The target is dihydroneopterin aldolase, a folate-pathway enzyme from Pseudomonadota.

Target sequence: MTGKPARLVATERESAPIVAPVAAYCQVMLDDIPVHADIGVLSAEIGVQQPLFVHVTLDVTPPEADELVQTFDYRGIHAAAQALGQERIALIETFARRLAEHCLADRRVMVAEVRVDKPRAIPGSMARTRIRLTRSA

Starting 64-residue minibinder: MSEEEALNEYGETPFEYMARVYERHYGRLNEEALRLLEEIYQLDPSDPAYKEKLEEFSRALENQ

Structure prediction before any mutation:
């Protein structure tokens, strides 16, 4: 039996038409954003600004041109984190979620992952949370 | 016996982590800022002095 080249190609219908390589994503990371935030559920924590360290990882659509920096404002994310720190938010999970939602407001952001570290949650230890939000279909 | 502190994934104590983050954003901390940061690190967030020390630290960061 000679090789069966044509039958292997012709038998299956195309599953996904990926004809040319497609850029999967471009990842942007902002680490170690210090925020003084009125955070926590204990009555003694209300009205007290505590340090949070915030980290943002974004999957963005890759640009066709070398101008991504001009259209993507990293300082806008830093400013949003600072603004959230001026709101009373009880849970670090809620803080992380709201910042991730803010990042997704930029249409170029497909996935936003936010990590929040509360280094003074317990003496000598820290509490951490991570949330990963994706753009809905 | 002193209590051993947990280290992060970079081998830093919580204090070292805090100092690194602030120095990255404000430059090398002078002696006043470092002392205030250490005081904040030692205080329980429920301590009434905590808020005052955080405010002093914020001012020290702005003044250096």
């Amino acid at each position: 039996m000679t090789g069966k080249p044509a039958r292997l190609v012709a038998t299956e219908r195309e599953s996904a038409p990926i004809v040319a390589p497609v850029a999967a994503y471009c990842q942007v990371m902002l680490d170690d954003i210090p925020v003084h935030a009125d955070i926590g559920v204990l009555s003694a924590e209300i009205g007290v600004q505590q340090p949070l360290f915030v980290h943002v990882t974004l999957d963005v659509t890759p640009p066709e041109a070398d101008e991504l920096v001009q259209t993507f404002d990293y300082r806008g994310i830093h400013a949003a984190a600072q603004a959230l720190g001026q709101e009373r938010i009880a849970l670090i999970e809620t803080f992380a979620r709201r910042l991730a939602e803010h990042c997704l407001a930029d249409r170029r952001v497909m996935v936003a992952e936010v990590r929040v570290d509360k280094p003074r949650a317990i003496p000598g230890s820290m509490a951490r949370t991570r949330i990963r939000l994706t753009r809905s279909a | 016996m002193s209590e051993e502190e947990a280290l992060n994934e970079y081998g830093e104590t919580p204090f070292e982590y805090m100092a690194r983050v602030y120095e990255r954003h404000y430059g090398r901390l002078n002696e006043e800022a470092l002392r205030l940061l250490e005081e904040i690190y030692q205080l329980d967030p429920s301590d009434p002095a905590y808020k005052e020390k955080l405010e002093e630290f914020s001012r020290a960061l702005e003044n250096q």

The site spans target strands carrying P34, H36, F53 and D117, and loops around D32, V48 and R120. The binder's first helix lies across the strands, while its later helices and a connecting loop reach toward R120 and V48. All structures and binding effects here are computed, not measured.

## Candidate 1

What happens to binding with L54->F?

Prediction: It improves greatly. In the binder's third helix, leucine packs only against target Q49, whereas phenylalanine also reaches H36, Q50 and P51. The broad ring probably fills this surface better, outweighing a lost hydrogen bond from binder H25 to the target's D32 backbone. This becomes the working design.

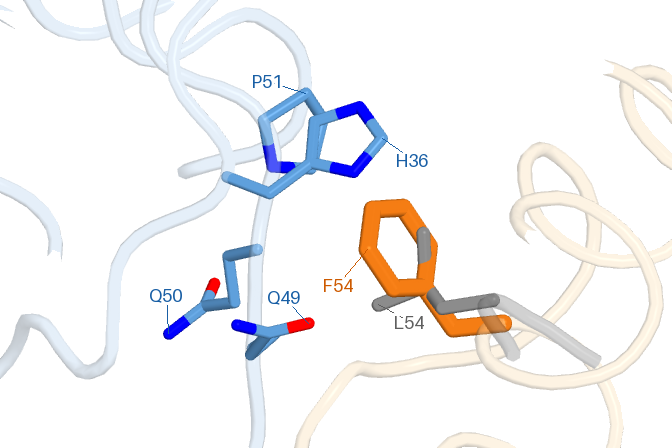
L54->F beside target H36, Q49, Q50 and P51, with the old side chain gray, the new orange and target residues blue. Dashes in these pictures mark polar contacts in a single prediction; the discussion ignores those that don't recur across predictions.

## Candidate 2

Is the variant with A6->S, Y41->A and F54->Y worth pursuing?

Prediction: No, it binds far worse, with no reliable pose. In the working design, loop residue A6 hydrogen-bonds to target G124, second-helix Y41 rests on target R120, and F54 fills its patch. Removing a ring or adding a hydroxyl could hurt, but the effects are inseparable.

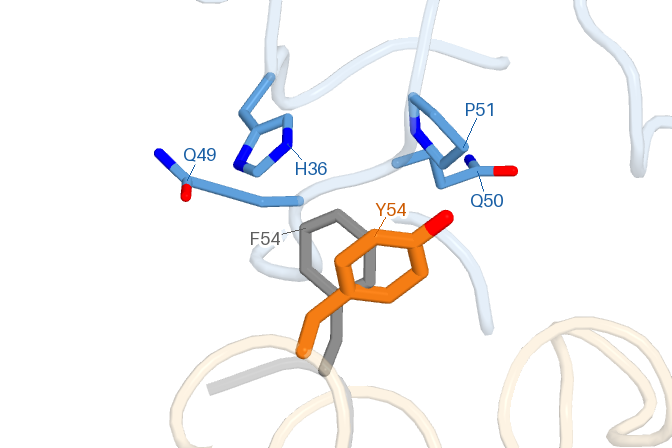
F54->Y beside target H36, Q49, Q50 and P51.

## Candidate 3

How does M18->L affect recognition of the target?

Prediction: Recognition suffers badly, and the binder's placement becomes uncertain. First-helix M18 packs against target F53 and P119. Leucine is also hydrophobic, but its branched shape may not fit where flexible methionine does.

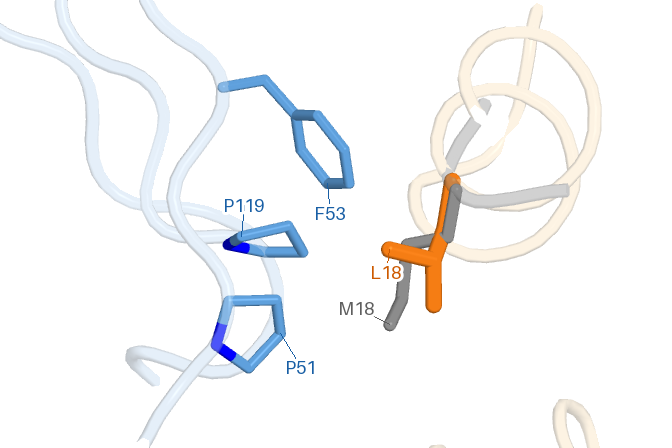
M18->L beside target P51, F53 and P119.

## Candidate 4

What happens if we go with Y41->M?

Prediction: Binding weakens. Methionine keeps both the packing and the backbone hydrogen bond with target R120. Binder M18 gains target P51, but binder P14 and Y50 lose target S125 and Q50, respectively. The ring may help position its surroundings.

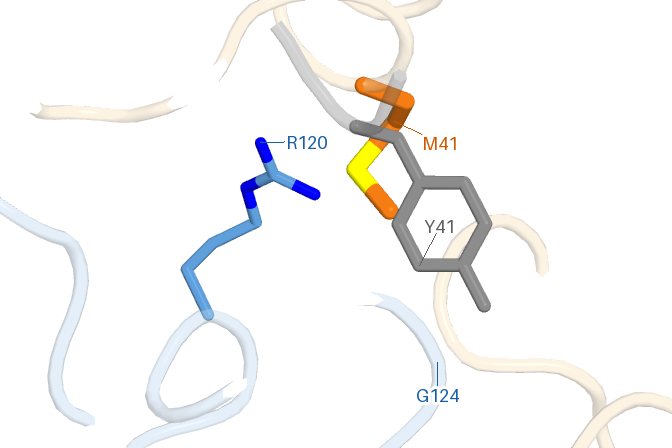
Y41->M beside target R120 and G124.

## Candidate 5

Is combining E9->Y, V21->E and L61->P worthwhile?

Prediction: No, it binds much worse and has no dependable pose. The edits remove loop residue E9's salt bridges to target R115 and R128, put first-helix position 21's new negative charge near target D32, and insert proline into the third helix, where L61 grazes target H36. Any could be responsible.

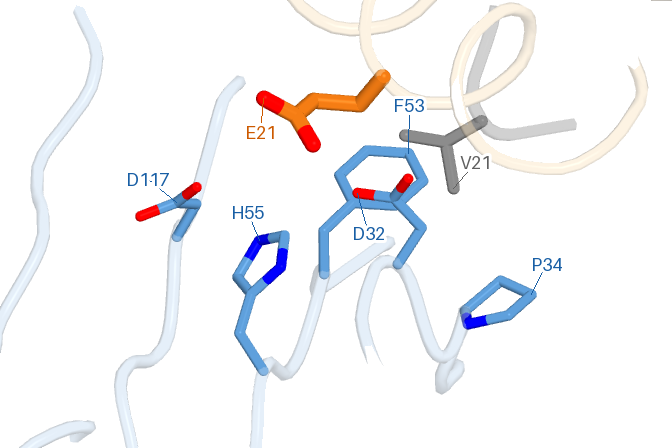
V21->E beside target D32, P34 and F53.

## Candidate 6

What does E5->R do to recognition?

Prediction: Recognition suffers. Glutamate in the binder's opening loop leans on target G124, while arginine finds no lasting contact. Binder P14 and Y50 again lose target S125 and Q50, suggesting a shift beyond the loop.

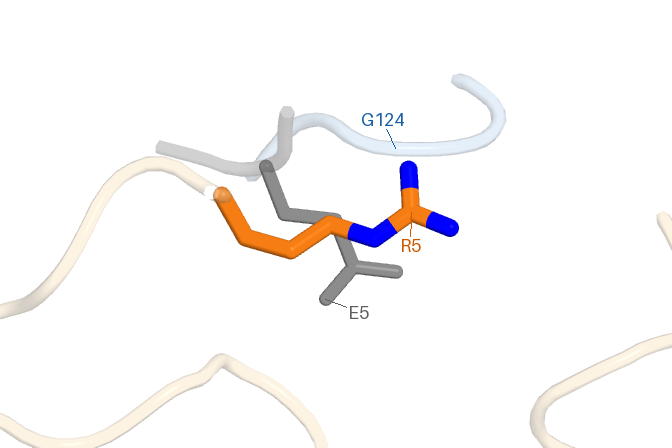
E5->R beside target G124.

## Candidate 7

What happens with V21->R, L43->G and F54->I?

Prediction: Binding gets much weaker, leaving no trustworthy pose. Bulky arginine replaces a valine nestled against target D32, P34 and F53. Glycine may loosen the loop whose backbone bonds to target R120, and isoleucine removes the useful ring at 54. No single cause is isolated.

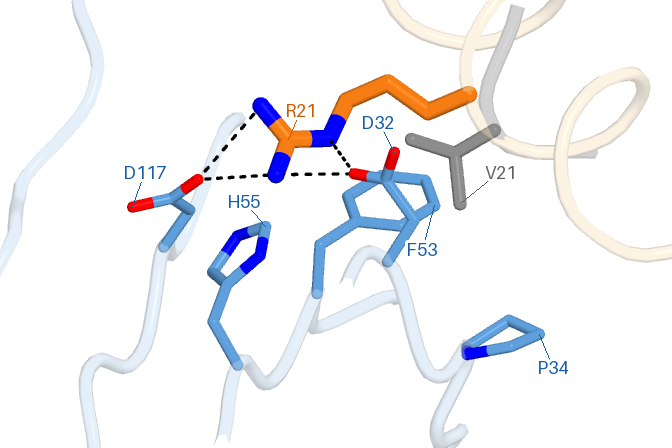
V21->R beside target D32, P34 and F53.

## Candidate 8

Is Y17->F worth pursuing?

Prediction: No, it binds far worse, with no convincing placement. First-helix Y17 packs on target F53, D117 and M126 and hydrogen-bonds to H55 and D117. Phenylalanine lacks only the hydroxyl, so those bonds appear essential.

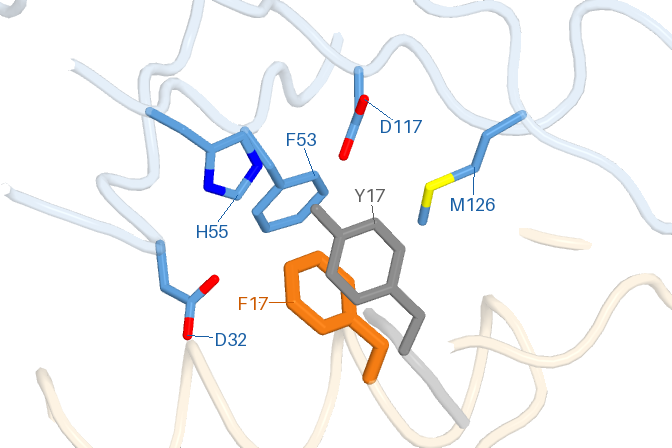
Y17->F beside target F53, H55, D117 and M126.

## Candidate 9

How do E5->L, Y17->I and Y22->I affect recognition?

Prediction: It suffers severely, and no clear pose emerges. Besides changing the loop contact with target G124, this removes Y17 and first-helix Y22, which covers target P34, H36 and F53 and hydrogen-bonds to H36. Isoleucine supplies neither ring nor hydroxyl, though each edit's share is unknown.

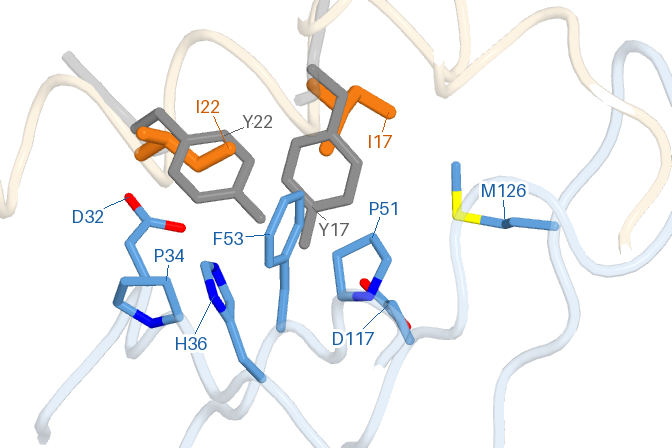
Y17->I and Y22->I, laid onto the earlier pose, near target H36, F53 and D117.

## Candidate 10

What happens to binding with A6->E?

Prediction: It stays roughly unchanged. The hydrogen bond to target G124 joins two backbones and survives the new side chain. Binder P14 loses target S125 at little apparent cost. The working design keeps alanine.

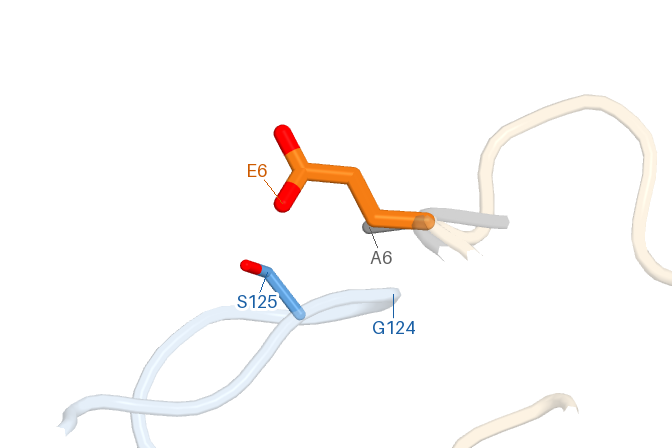
A6->E beside target G124 and S125.

## Candidate 11

Is the A6->P, R20->M and K51->F variant worth pursuing?

Prediction: No, it binds much worse and cannot be placed reliably. Proline lacks a backbone NH and may disturb the bond to target G124. Methionine forfeits first-helix R20's salt bridge to target D32. Phenylalanine adds bulk where third-helix K51 brushes target G47 and V48. The causes remain entangled.

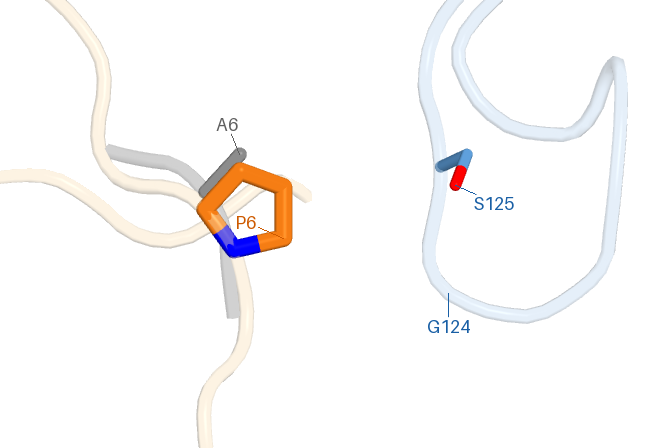
A6->P beside target G124 and S125.

## Candidate 12

What does A6->S alone do to recognition?

Prediction: Recognition looks essentially the same, although the backbone bond to target G124 no longer holds steadily. That bond seems dispensable, and candidate 2's decline probably involves its other edits. Alanine stays.

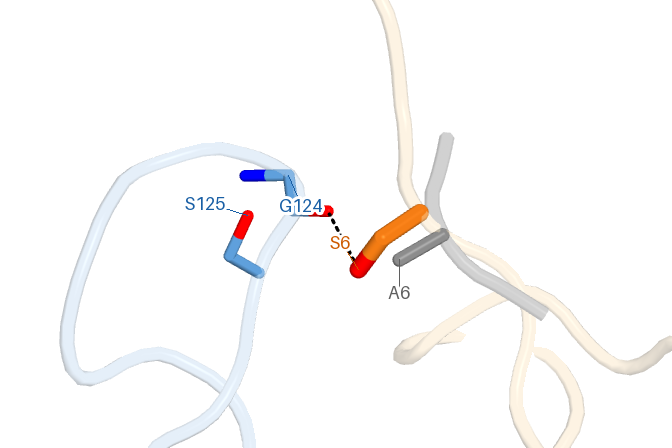
A6->S beside target G124 and S125.

## Candidate 13

What happens with Q42->M, L43->E and D44->Y?

Prediction: Binding weakens sharply, with no credible pose. Where the second helix runs into a loop, Q42 and D44 skim target R120 and L43's backbone bonds to it. Changing all three may reshape this turn, despite glutamate's complementary charge.

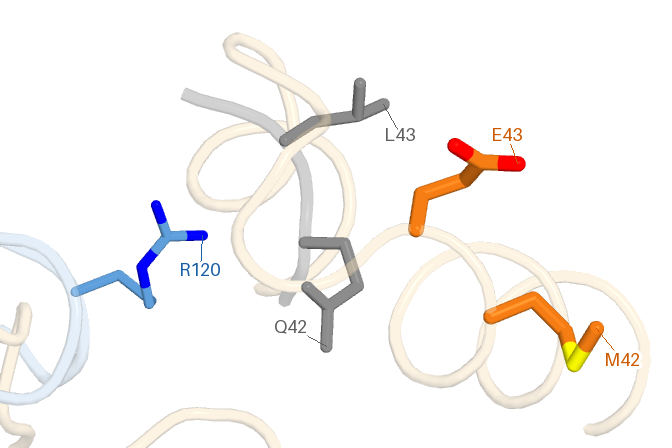
Q42->M and L43->E, laid onto the earlier pose, near target R120.

## Candidate 14

Is combining E5->D, A6->S and K51->A worthwhile?

Prediction: No, it binds worse. Positions 5 and 6 let go of target G124. A51 now packs on target V48, but binder P45 and Y50 both lose target Q50. Since A6->S alone is neutral, the other edits or the combination probably matter.

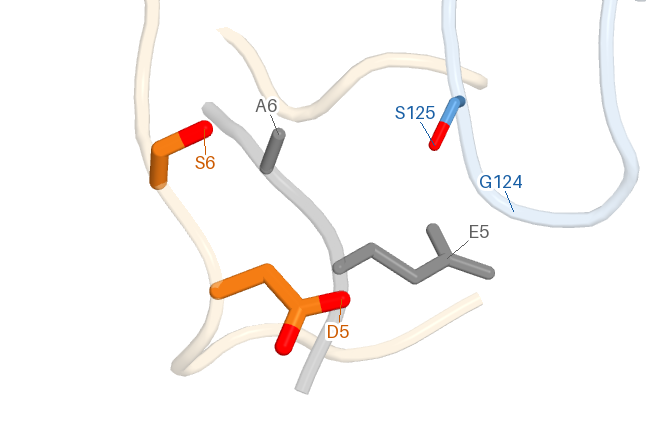
E5->D and A6->S beside target G124 and S125.

## Candidate 15

How does P45->V affect recognition?

Prediction: Recognition improves. In the loop before the third helix, proline packs on target Q50, whereas valine also reaches target E45 and V48. Its branched hydrophobic side chain seems to cover this edge better. The edit joins F54 in the working design.

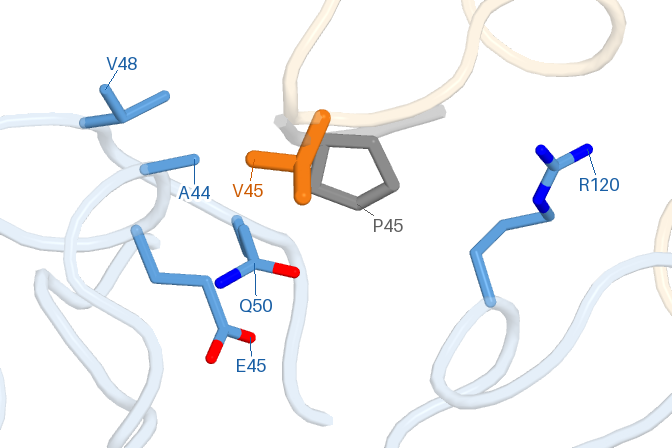
P45->V beside target E45, V48 and Q50.

## Candidate 16

What happens with E5->T, P14->N and V21->A?

Prediction: Binding improves. First-helix P14 only grazes target G124 and S125, while asparagine hydrogen-bonds to S125's backbone and packs on M126. Alanine at 21 gives up target P34 but keeps D32 and F53, and binder Y17 gains packing on target H55. Position 5 has no stable contact before or after. The new bond is a plausible contributor, but no edit is tested alone. All three carry forward.

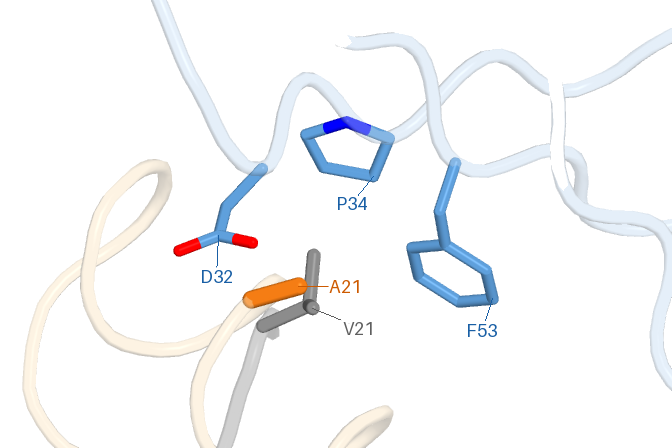
V21->A beside target D32, P34 and F53.

## Candidate 17

Is Y22->E worth pursuing?

Prediction: No, it binds far worse, and the pose becomes unreliable. Glutamate probably cannot replace the ring's packing against target P34, H36 and F53, even if it could hydrogen-bond to H36.

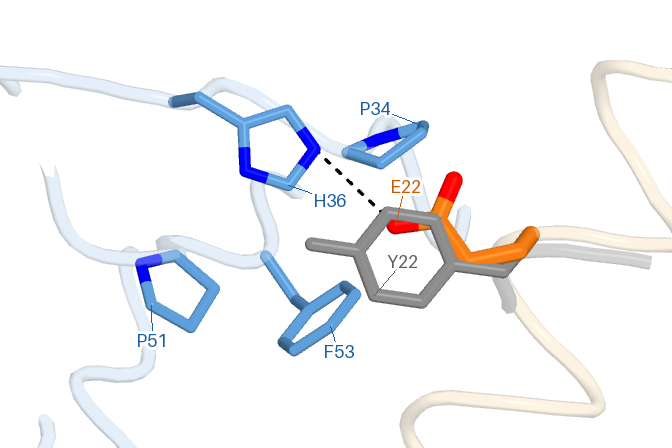
Y22->E beside target P34, H36 and F53.

## Candidate 18

What does N14->R do to recognition?

Prediction: Recognition suffers. Arginine keeps the contacts with target S125 and M126, adds a hydrogen bond to P119's backbone and packs on G124. However, it sits near the target's positively charged R120, and repulsion may outweigh those gains. Asparagine stays.

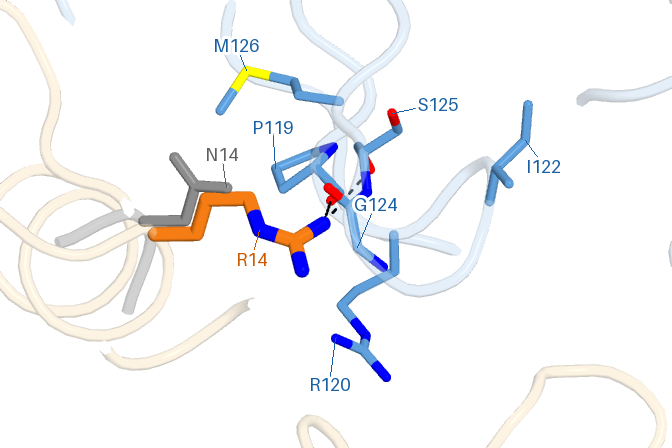
N14->R beside target P119, R120, S125 and M126.

## What the predictions favor

The best design is candidate 16, carrying E5->T, P14->N, V21->A, P45->V and L54->F. It is predicted to bind far better than the start.

Final sequence: MSEETALNEYGETNFEYMARAYERHYGRLNEEALRLLEEIYQLDVSDPAYKEKFEEFSRALENQ

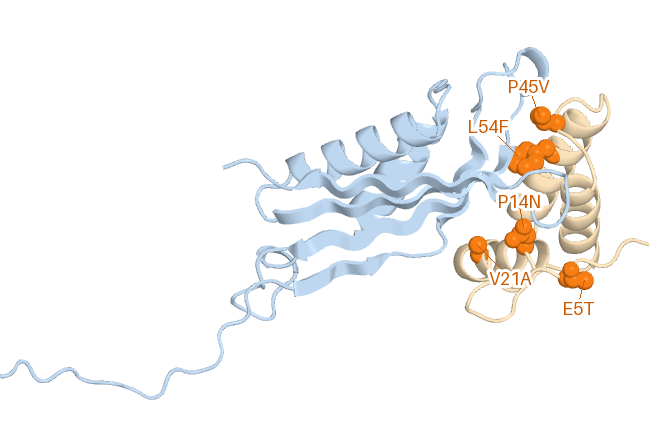
The final complex, with the target pale blue, the binder pale orange and side chains differing from the start as orange spheres.

The predictions favor a first helix that surrounds target F53 with Y17, M18, a small residue at 21 and Y22. The tyrosines also supply hydrogen bonds, Y17 to target H55 and D117, and Y22 to target H36. Binder R20 and R24 pair with target D32, though neither is tested alone, and neutral, polar N14 suits the backbone of target S125.

Farther along, the favored choices are tyrosine at 41, valine at 45 and phenylalanine at 54. The last two join binder Y50 around target Q50, and every candidate recorded as losing that Y50 contact is predicted to bind worse. Position 6 tolerates serine or glutamate.

The changes to avoid are removing Y17's hydroxyl, putting leucine at 18, trading Y22's ring for an acid, and placing arginine at 5 or, close to target R120, at 14.